Mutating a nanobody against a Pseudomonas DUF1353 domain-containing protein

The target, a DUF1353 domain-containing protein from Pseudomonas: MAFHSDLVLRQSPTSRRWELAESLRYLTRDNRWAVVPAGYPASIVGPAPIVRAVILHRYLYAHLAQVFSKTEADRIFYRALQEGEVSRPVACAMWFGARVIGRCTWKRAGWAKRA

The starting nanobody, numbered sequentially rather than by an antibody scheme: EVQLVESGGGLVQPGGSLRLSCAASGRTSSIYLMGWFRQAPGQEREFVALIIWATGQTDYSDSAKGRFTISRDNAKNTVYLQMNSLKPEDTGVYFCAAQLKKSTSGNYWGQGTQVTVSS

Computed backbone of the complex, before any changes:
């Protein structure tokens, strides 16, 4: 399995938003790690396999662009959904949305991404 | 173009301790994280511990939690794995790995150091 940690969420004591209680560790097929630190916000509610994939994907876009390209981040997103047994039509639709709409959010991720 | 050299392996009785070292040389400024993996004969390589270079954040496998501690010496570009309360199940070759910030290549690996826990 590529996820080497469970999804554990907590409610932030200050903002009352949901966030990771423990880091989320993902190992790619070429043996590279993506580590989302504890405290990173959960931006959606839903089934655990979808929530963890979305958290990972948003973190890759926002914080690991020097480690993983957008194309790699979107591929990781699709594979994370597959590991969670998200149906193929749903996973494909979410991946396709990330490819198209994610181009817009990638450009809004911060100053370091303006190129 | 990072070279990793592990040391500190050996033979120890159950309940004993070992400290592994991994010295990194070359383009060490590009490191995102370093970690330890282990491989028993006939088994796949399994994650043991990692440390994020920029923040010092650590993570452990379930089998390592509470017994192993990963640490680093910034000045020497060296990562340590302190292994306490060793069990026969911990026997294997321990590999140091470095993952670079660049997204175009996989991990760099050391040669491995043998750890044997036997009564």
């Amino acid at each position: 399995m590529a996820f080497h940690s469970d999804l554990v969420l907590r409610q932030s004591p200050t903002s009352r938003r949901w966030e990771l209680a423990e880091s989320l560790r993902y190992l790619t097929r070429d043996n590279r790690w993506a580590v989302v630190p504890a405290g990173y916000p959960a931006s959606i509610v839903g089934p655990a396999p979808i929530v963890r994939a979305v958290i990972l994907h948003r973190y890759l876009y926002a914080h690991l662009a020097q480690v993983f390209s957008k194309t790699e981040a979107d591929r990781i997103f699709y594979r994370a959904l597959q590991e969670g047994e998200v149906s193929r039509p749903v996973a494909c639709a979410m991946w396709f949305g990330a490819r198209v709409i994610g181009r817009c959010t990638w450009k809004r991720a911060g100053w370091a991404k303006r190129a | 173009e990072v070279q990793l050299v592990e040391s500190g392996g050996g033979l120890v009785q159950p309940g004993g301790s070992l400290r592994l070292s991994c010295a990194a040389s070359g383009r060490t400024s590009s490191i995102y994280l370093m970690g330890w993996f282990r491989q028993a004969p006939g088994q796949e390589r399994e994650f043991v511990a990692l440390i994020i270079w920029a923040t010092g954040q650590t993570d452990y496998s379930d089998s390592a939690k509470g017994r192993f501690t990963i640490s680093r010496d910034n000045a020497k570009n060296t990562v340590y794995l302190q292994m306490n309360s060793l069990k026969p199940e911990d026997t294997g070759v321990y590999f140091c790995a470095a993952q670079l910030k660049k997204s175009t290549s996989g991990n760099y690996w050391g040669q491995g150091t043998q750890v044997t826990v036997s009564s």

Every structure, and every judgment that a mutation raised, lowered or preserved binding, was computed rather than measured.

Step 1 made the mutations Tyr32Trp and Asp59Pro in the binder. Tyr32, in CDR1, had rested against target Leu64 and Val67, while Asp59, in CDR2, had formed a hydrogen bond with target Ser23 and a salt bridge with target Arg25. With both made, binding was predicted to be poorer than for the starting design, which remained the baseline. The variant could not be placed reliably on the target. Tryptophan may have been too bulky, and proline could not supply the salt bridge, but their effects were not separable.

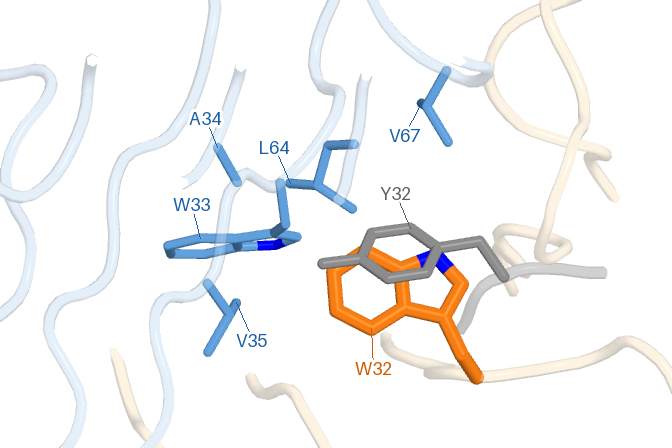
Tyr32Trp, with the old side chain in gray, the new one in orange, and target residues including Val35, Leu64 and Val67 in blue. In every panel, a dashed line is a polar contact in that particular model; the text follows the consensus of the predictions, so the two can differ.

Step 2 introduced Asp59Leu alone, replacing the binder's partner for target Ser23 and Arg25. The computed verdict for binding was impairment, and the baseline stood. No trustworthy bound arrangement emerged. Leucine is roughly similar to aspartate in shape but nonpolar, which suggests that the charge or the hydrogen bond mattered here.

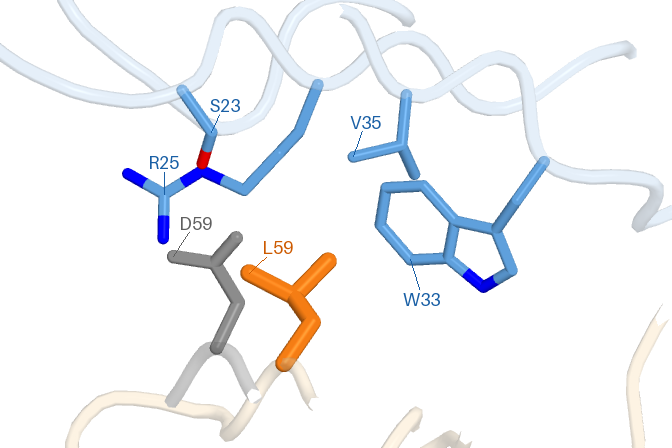
Asp59Leu beside target Ser23, Arg25, Trp33 and Val35.

Step 3 paired Gln57Arg in CDR2 with Lys101Tyr in CDR3. The glutamine had lain against target Pro37, and the lysine against target Gln66. The variant was predicted to be affinity-lowering and was set aside. Its position on the target was uncertain, so no contacts could explain the loss or assign it to either mutation.

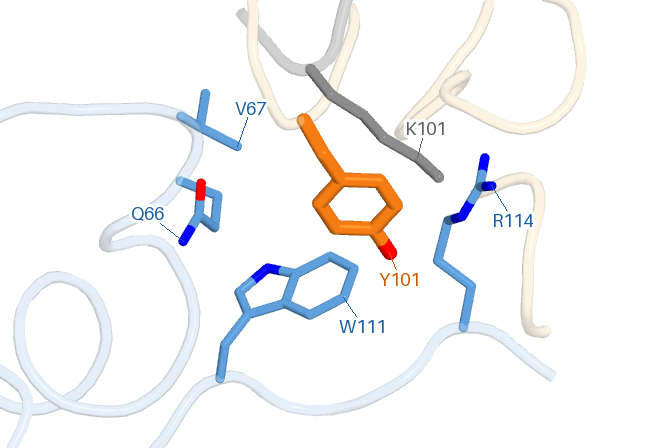
Lys101Tyr with target Gln66, Val67, Trp111 and Arg114.

Step 4 combined Gln57Glu, at the contact with target Pro37, and Lys102Gly, at a CDR3 residue that had only grazed target Gln66 and Val67. This variant was expected to bind less strongly than the baseline and was dropped. It gave no dependable complex. Either the new negative charge or the extra loop flexibility from glycine could have been responsible.

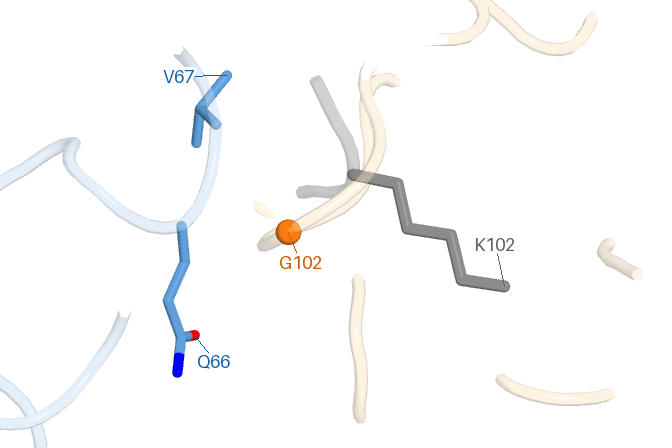
Lys102Gly near target Gln66 and Val67.

Step 5 made Lys102Ala and Asn107Met, both in CDR3. Lys102 had skimmed target Gln66 and Val67, and Asn107 had hydrogen-bonded to the backbone of target Asn31. With these mutations, binding was predicted to be better, and the variant became the baseline. Ala102 stayed at the fringe of the interface, while Met107 gave up the hydrogen bond and settled against target Trp33. Methionine's flexible, sulfur-containing chain suits an aromatic surface, making this a plausible source of the gain, although neither mutation was tested alone.

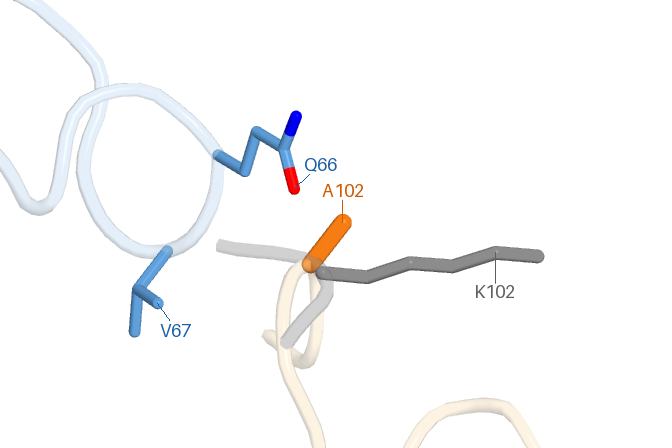
Lys102Ala near target Gln66 and Val67.

Step 6 introduced Leu33Ala in CDR1 with Ala102Gly. In the baseline, binder Leu33 made only glancing contact with target Trp33 and Val35, as did binder Ala102 with target Gln66 and Val67. The predicted verdict was severe impairment of binding, and neither mutation was kept. The variant had no well-defined placement. Such light contacts did not explain so large a loss; perhaps the two side chains helped their loops hold their shapes.

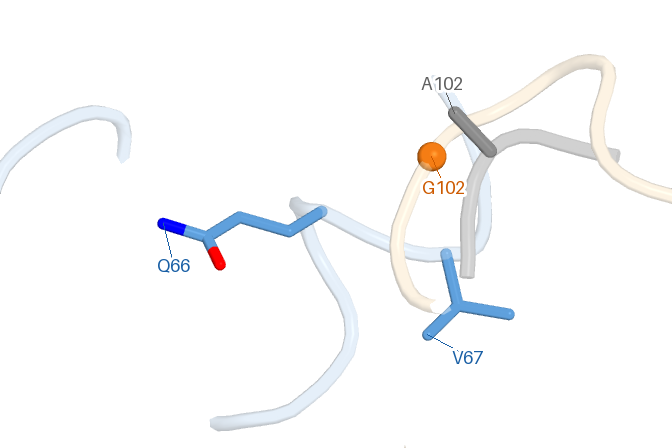
Ala102Gly near target Gln66 and Val67.

Step 7 was the single mutation Tyr32Phe. In the current baseline, Tyr32 hydrogen-bonded to the backbone of target Val35 as well as resting on target Leu64 and Val67. The prediction classed the variant as strongly affinity-lowering, so tyrosine stayed. No reliable complex was obtained. Phenylalanine keeps the ring and lacks only the hydroxyl, so the hydrogen bond was probably an important anchor.

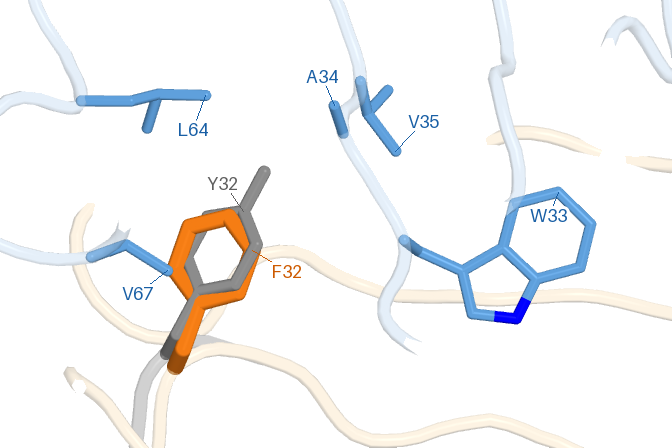
Tyr32Phe among target Trp33, Ala34, Val35, Leu64 and Val67.

Step 8 combined Ala54Ser in CDR2 with Leu100Tyr in CDR3. Neither original residue had been in sustained contact with the target. The variant was modelled as binding more strongly than the baseline and took its place. The new side chains made no lasting contact either, but the backbone of binder Met107 gained a hydrogen bond to the backbone of target Asn31. An indirect adjustment of CDR3 may have helped, though which mutation caused it was unresolved.

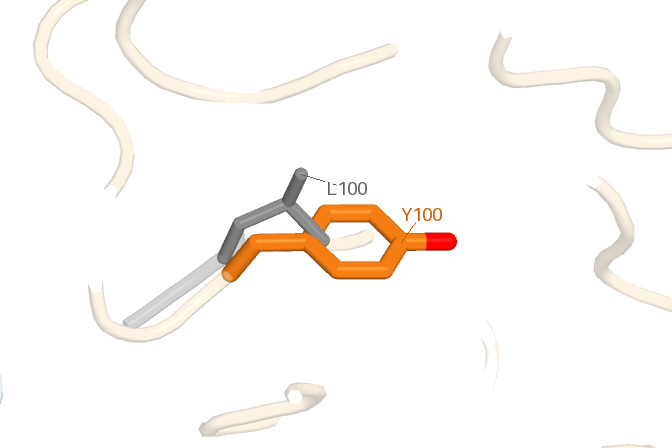
Leu100Tyr, with no target residue near enough to be drawn.

Step 9 made Gln57Ile and Lys101Tyr. Gln57 had touched target Pro37, and Lys101 by now lay along both Gln66 and Val67 of the target. With this pair, binding was expected to be much poorer, and the baseline was unchanged. Each new residue met the same partners as its predecessor, so the contacts offered no explanation for the drop.

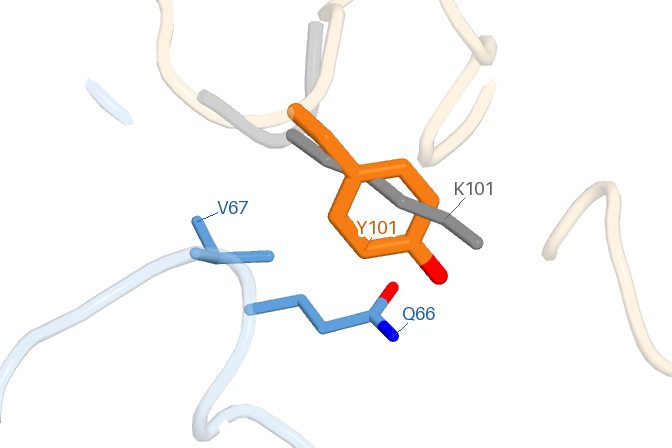
Lys101Tyr beside target Gln66 and Val67.

Step 10 introduced Tyr32His, where the tyrosine had linked the backbone of target Val35 with the side chains of target Leu64 and Val67. The computed verdict was a large impairment of binding, and the mutation was discarded. The bound geometry was uncertain. Histidine is aromatic and can form hydrogen bonds, but it is shorter and more polar than tyrosine, and probably could not both reach the backbone and cover the nonpolar patch.

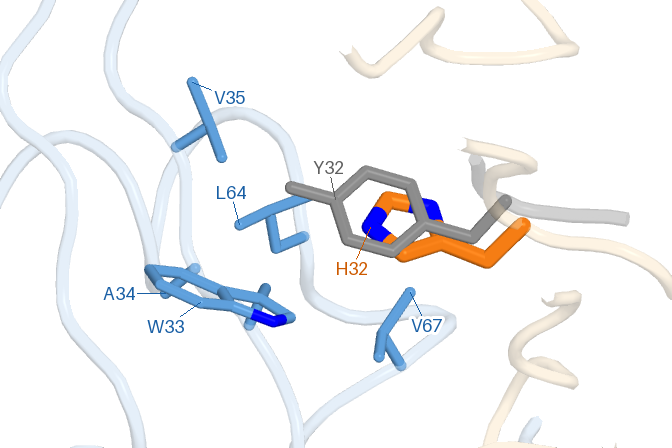
Tyr32His among target Trp33, Ala34, Val35, Leu64 and Val67.

Step 11 applied Gln57Arg and Lys101Tyr to the updated baseline, in which Gln57 met target Pro37 and Lys101 met target Gln66 and Val67. The variant was predicted to be sharply affinity-lowering and was not carried forward. Both new residues kept those contacts. Arg57 added a hydrogen bond to the backbone of target Ala38, and Tyr101 a backbone-to-backbone one with target Val67, while binder Asp59 lost its contact with target Ser23. Extra hydrogen bonds thus did not guarantee a better prediction. Lys101Tyr was common to the losses in steps 3, 9 and 11, which cast suspicion on it, but it always came with a mutation at position 57.

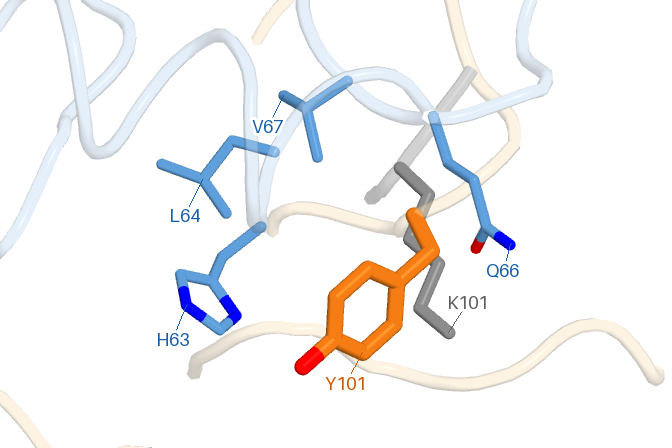
Lys101Tyr with target His63, Leu64, Gln66 and Val67.

Step 12 paired Tyr32Ser with Leu50Asn in CDR2. Leu50 had pressed against target Val35, while Tyr32 had bonded to that residue's backbone and covered target Leu64 and Val67. The variant was expected to bind far less strongly than the baseline and was rejected. It found no convincing fit. Serine lacks tyrosine's reach and asparagine is polar, so the target's hydrophobic side chains likely lost suitable partners, although the share of each mutation was unknown.

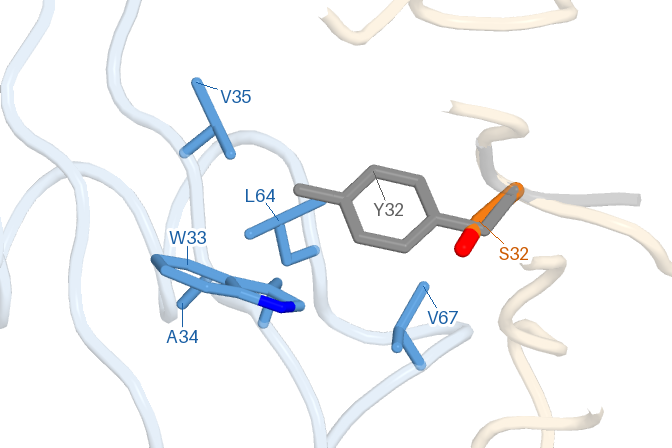
Tyr32Ser, laid onto the earlier design's pose, with target Val35, Leu64 and Val67.

Step 13 made Tyr32Asn and Asp59Asn. The tyrosine had engaged target Val35, Leu64 and Val67, and the aspartate had touched target Ser23 and formed the salt bridge with target Arg25. With both replaced, predicted binding was much poorer, and the baseline held. The complex could not be modelled with confidence. Losing either the phenol ring or the negative charge could have done the damage, in keeping with the earlier single mutations at these positions.

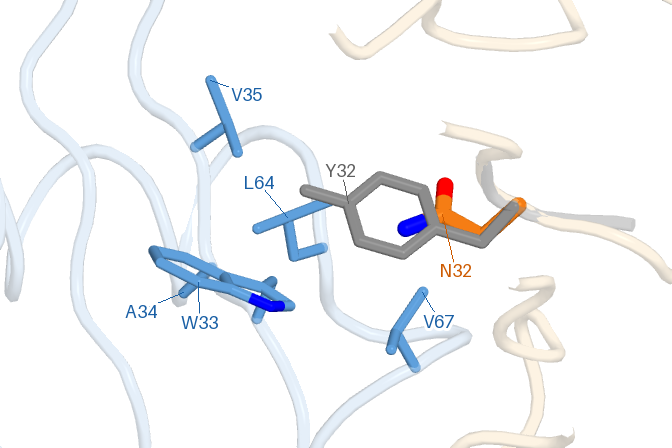
Tyr32Asn, superimposed on the earlier design's pose, with target Val35, Leu64 and Val67.

Step 14 introduced Gln57Tyr alone, at the residue that had leaned on target Pro37. The computed verdict for binding was improvement, making this the new baseline. Tyr57 lay against both Pro37 and Ser23 of the target and hydrogen-bonded to the backbone of target Ala38. Binder Asp59 exchanged simple contact with target Ser23 for a hydrogen bond, while a salt bridge between binder Lys65 and target Glu22 was lost. Aromatic rings stack well on proline, and that fit, together with the new hydrogen bonds, probably outweighed the loss.

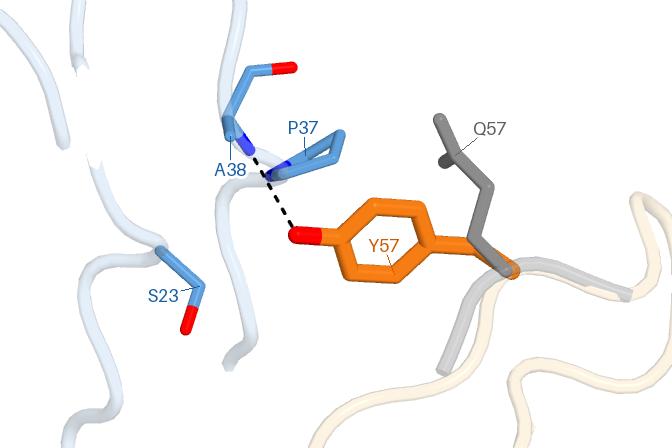
Gln57Tyr beside target Ser23, Pro37 and Ala38.

Step 15 combined Tyr57Val with Asp59Glu. Tyr57 had reached target Ser23, Pro37 and Ala38, and Asp59 had held target Ser23 and Arg25. The variant was predicted to bind far less strongly than the baseline and was dropped. Val57 made no persistent contact. Glu59 kept the hydrogen bond to target Ser23 and touched target Arg25 and Val35, but formed no salt bridge, and binder Phe47 gained contact with target Trp33. Valine seemed too short and glutamate too long to reproduce the old geometry, and either could have contributed.

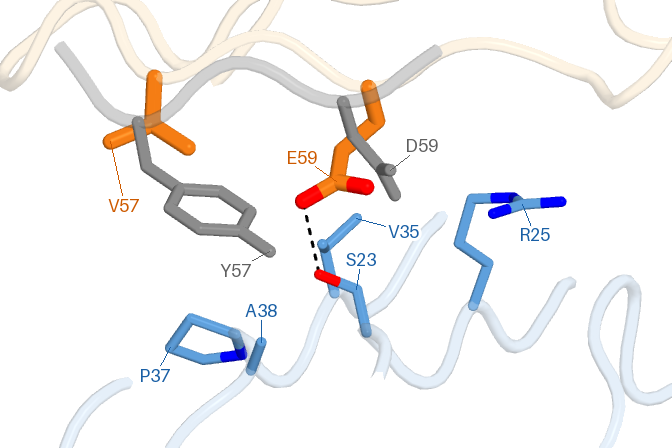
Asp59Glu and Tyr57Val with target Ser23, Arg25, Val35, Pro37 and Ala38.

Step 16 was Tyr57Ile alone, replacing the ring that spanned target Ser23, Pro37 and Ala38. In the prediction, this variant bound less strongly than the baseline, so tyrosine was retained. Ile57 touched only target Pro37, and binder Asp59 lost its hydrogen bond to target Ser23. Nonpolar contact with the proline was apparently just part of what tyrosine supplied.

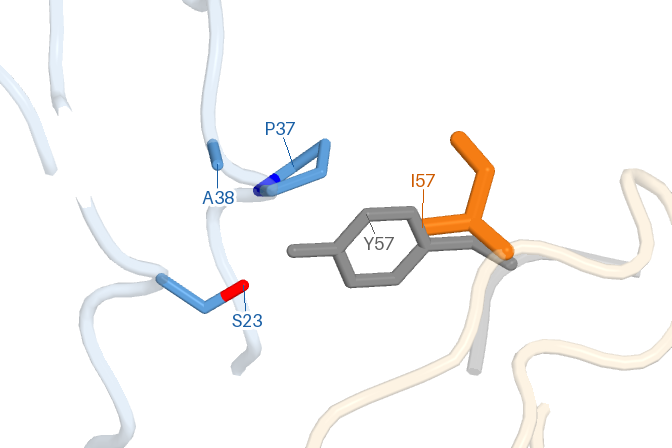
Tyr57Ile beside target Ser23, Pro37 and Ala38.

Step 17 made Tyr32Val and Leu33Met. Binder Tyr32 had bonded to the backbone of target Val35 and rested on target Leu64 and Val67, while binder Leu33 had brushed target Trp33 and Val35. With these made, binding was expected to be much poorer, and the baseline remained. Val32 reached only target Val67, and Met33 settled on target Trp33. Elsewhere in the binder, Gln99 traded its packing against target Trp33 for target Val67, Ile52 left target Val35, and Lys101 left target Val67. Loss of the tyrosine was a likely cause, given steps 7 and 10, though the methionine may have played a part.

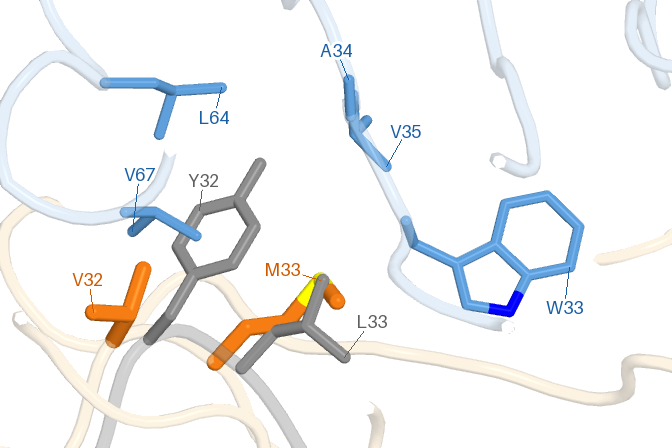
Tyr32Val and Leu33Met among target Trp33, Ala34, Val35, Leu64 and Val67.

The best design overall came from step 14 and carried Ala54Ser, Gln57Tyr, Leu100Tyr, Lys102Ala and Asn107Met. It was predicted to bind far better than the starting nanobody, with a confidently modelled interface.

Its sequence: EVQLVESGGGLVQPGGSLRLSCAASGRTSSIYLMGWFRQAPGQEREFVALIIWSTGYTDYSDSAKGRFTISRDNAKNTVYLQMNSLKPEDTGVYFCAAQYKASTSGMYWGQGTQVTVSS

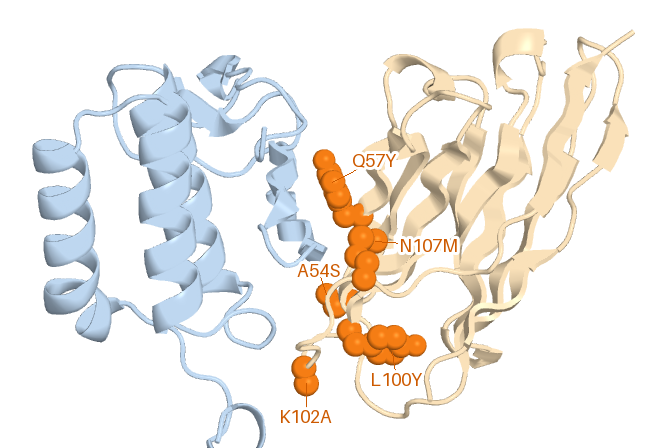
The whole final complex, with the target in pale blue, the binder in pale orange and the side chains that differ from the start as orange spheres.

Against this target, the predictions favored tyrosine at binder positions 32 and 57, each joining ring contact with a hydrogen bond to the target's backbone. Tyr32 covered target Leu64 and Val67 and bonded to Val35, while Tyr57 covered target Ser23 and Pro37 and bonded to Ala38. At binder position 59 they favored aspartate, whose short acidic side chain met target Ser23 and Arg25.

Around these, the favored design offered nonpolar side chains: Leu50 and Ile52 for target Val35, Phe37 and Met107 for target Trp33, and Phe47 alongside target Arg25. Binder Gln99 lay against target Arg32 and Trp33 and bonded to the latter's backbone, and binder Lys101 ran along target Gln66 and Val67. Binder Ser54 with Tyr100, and Ala102 with Met107, were supported only as pairs.

The predictions argued against replacing binder Tyr32, even with another aromatic residue, against exchanging Tyr57 for a branched aliphatic one, and against giving up the Asp59 salt bridge. With less certainty, because these came only in combinations, they also disfavored tyrosine at binder position 101, glycine at 102, asparagine at 50 and replacements of Leu33.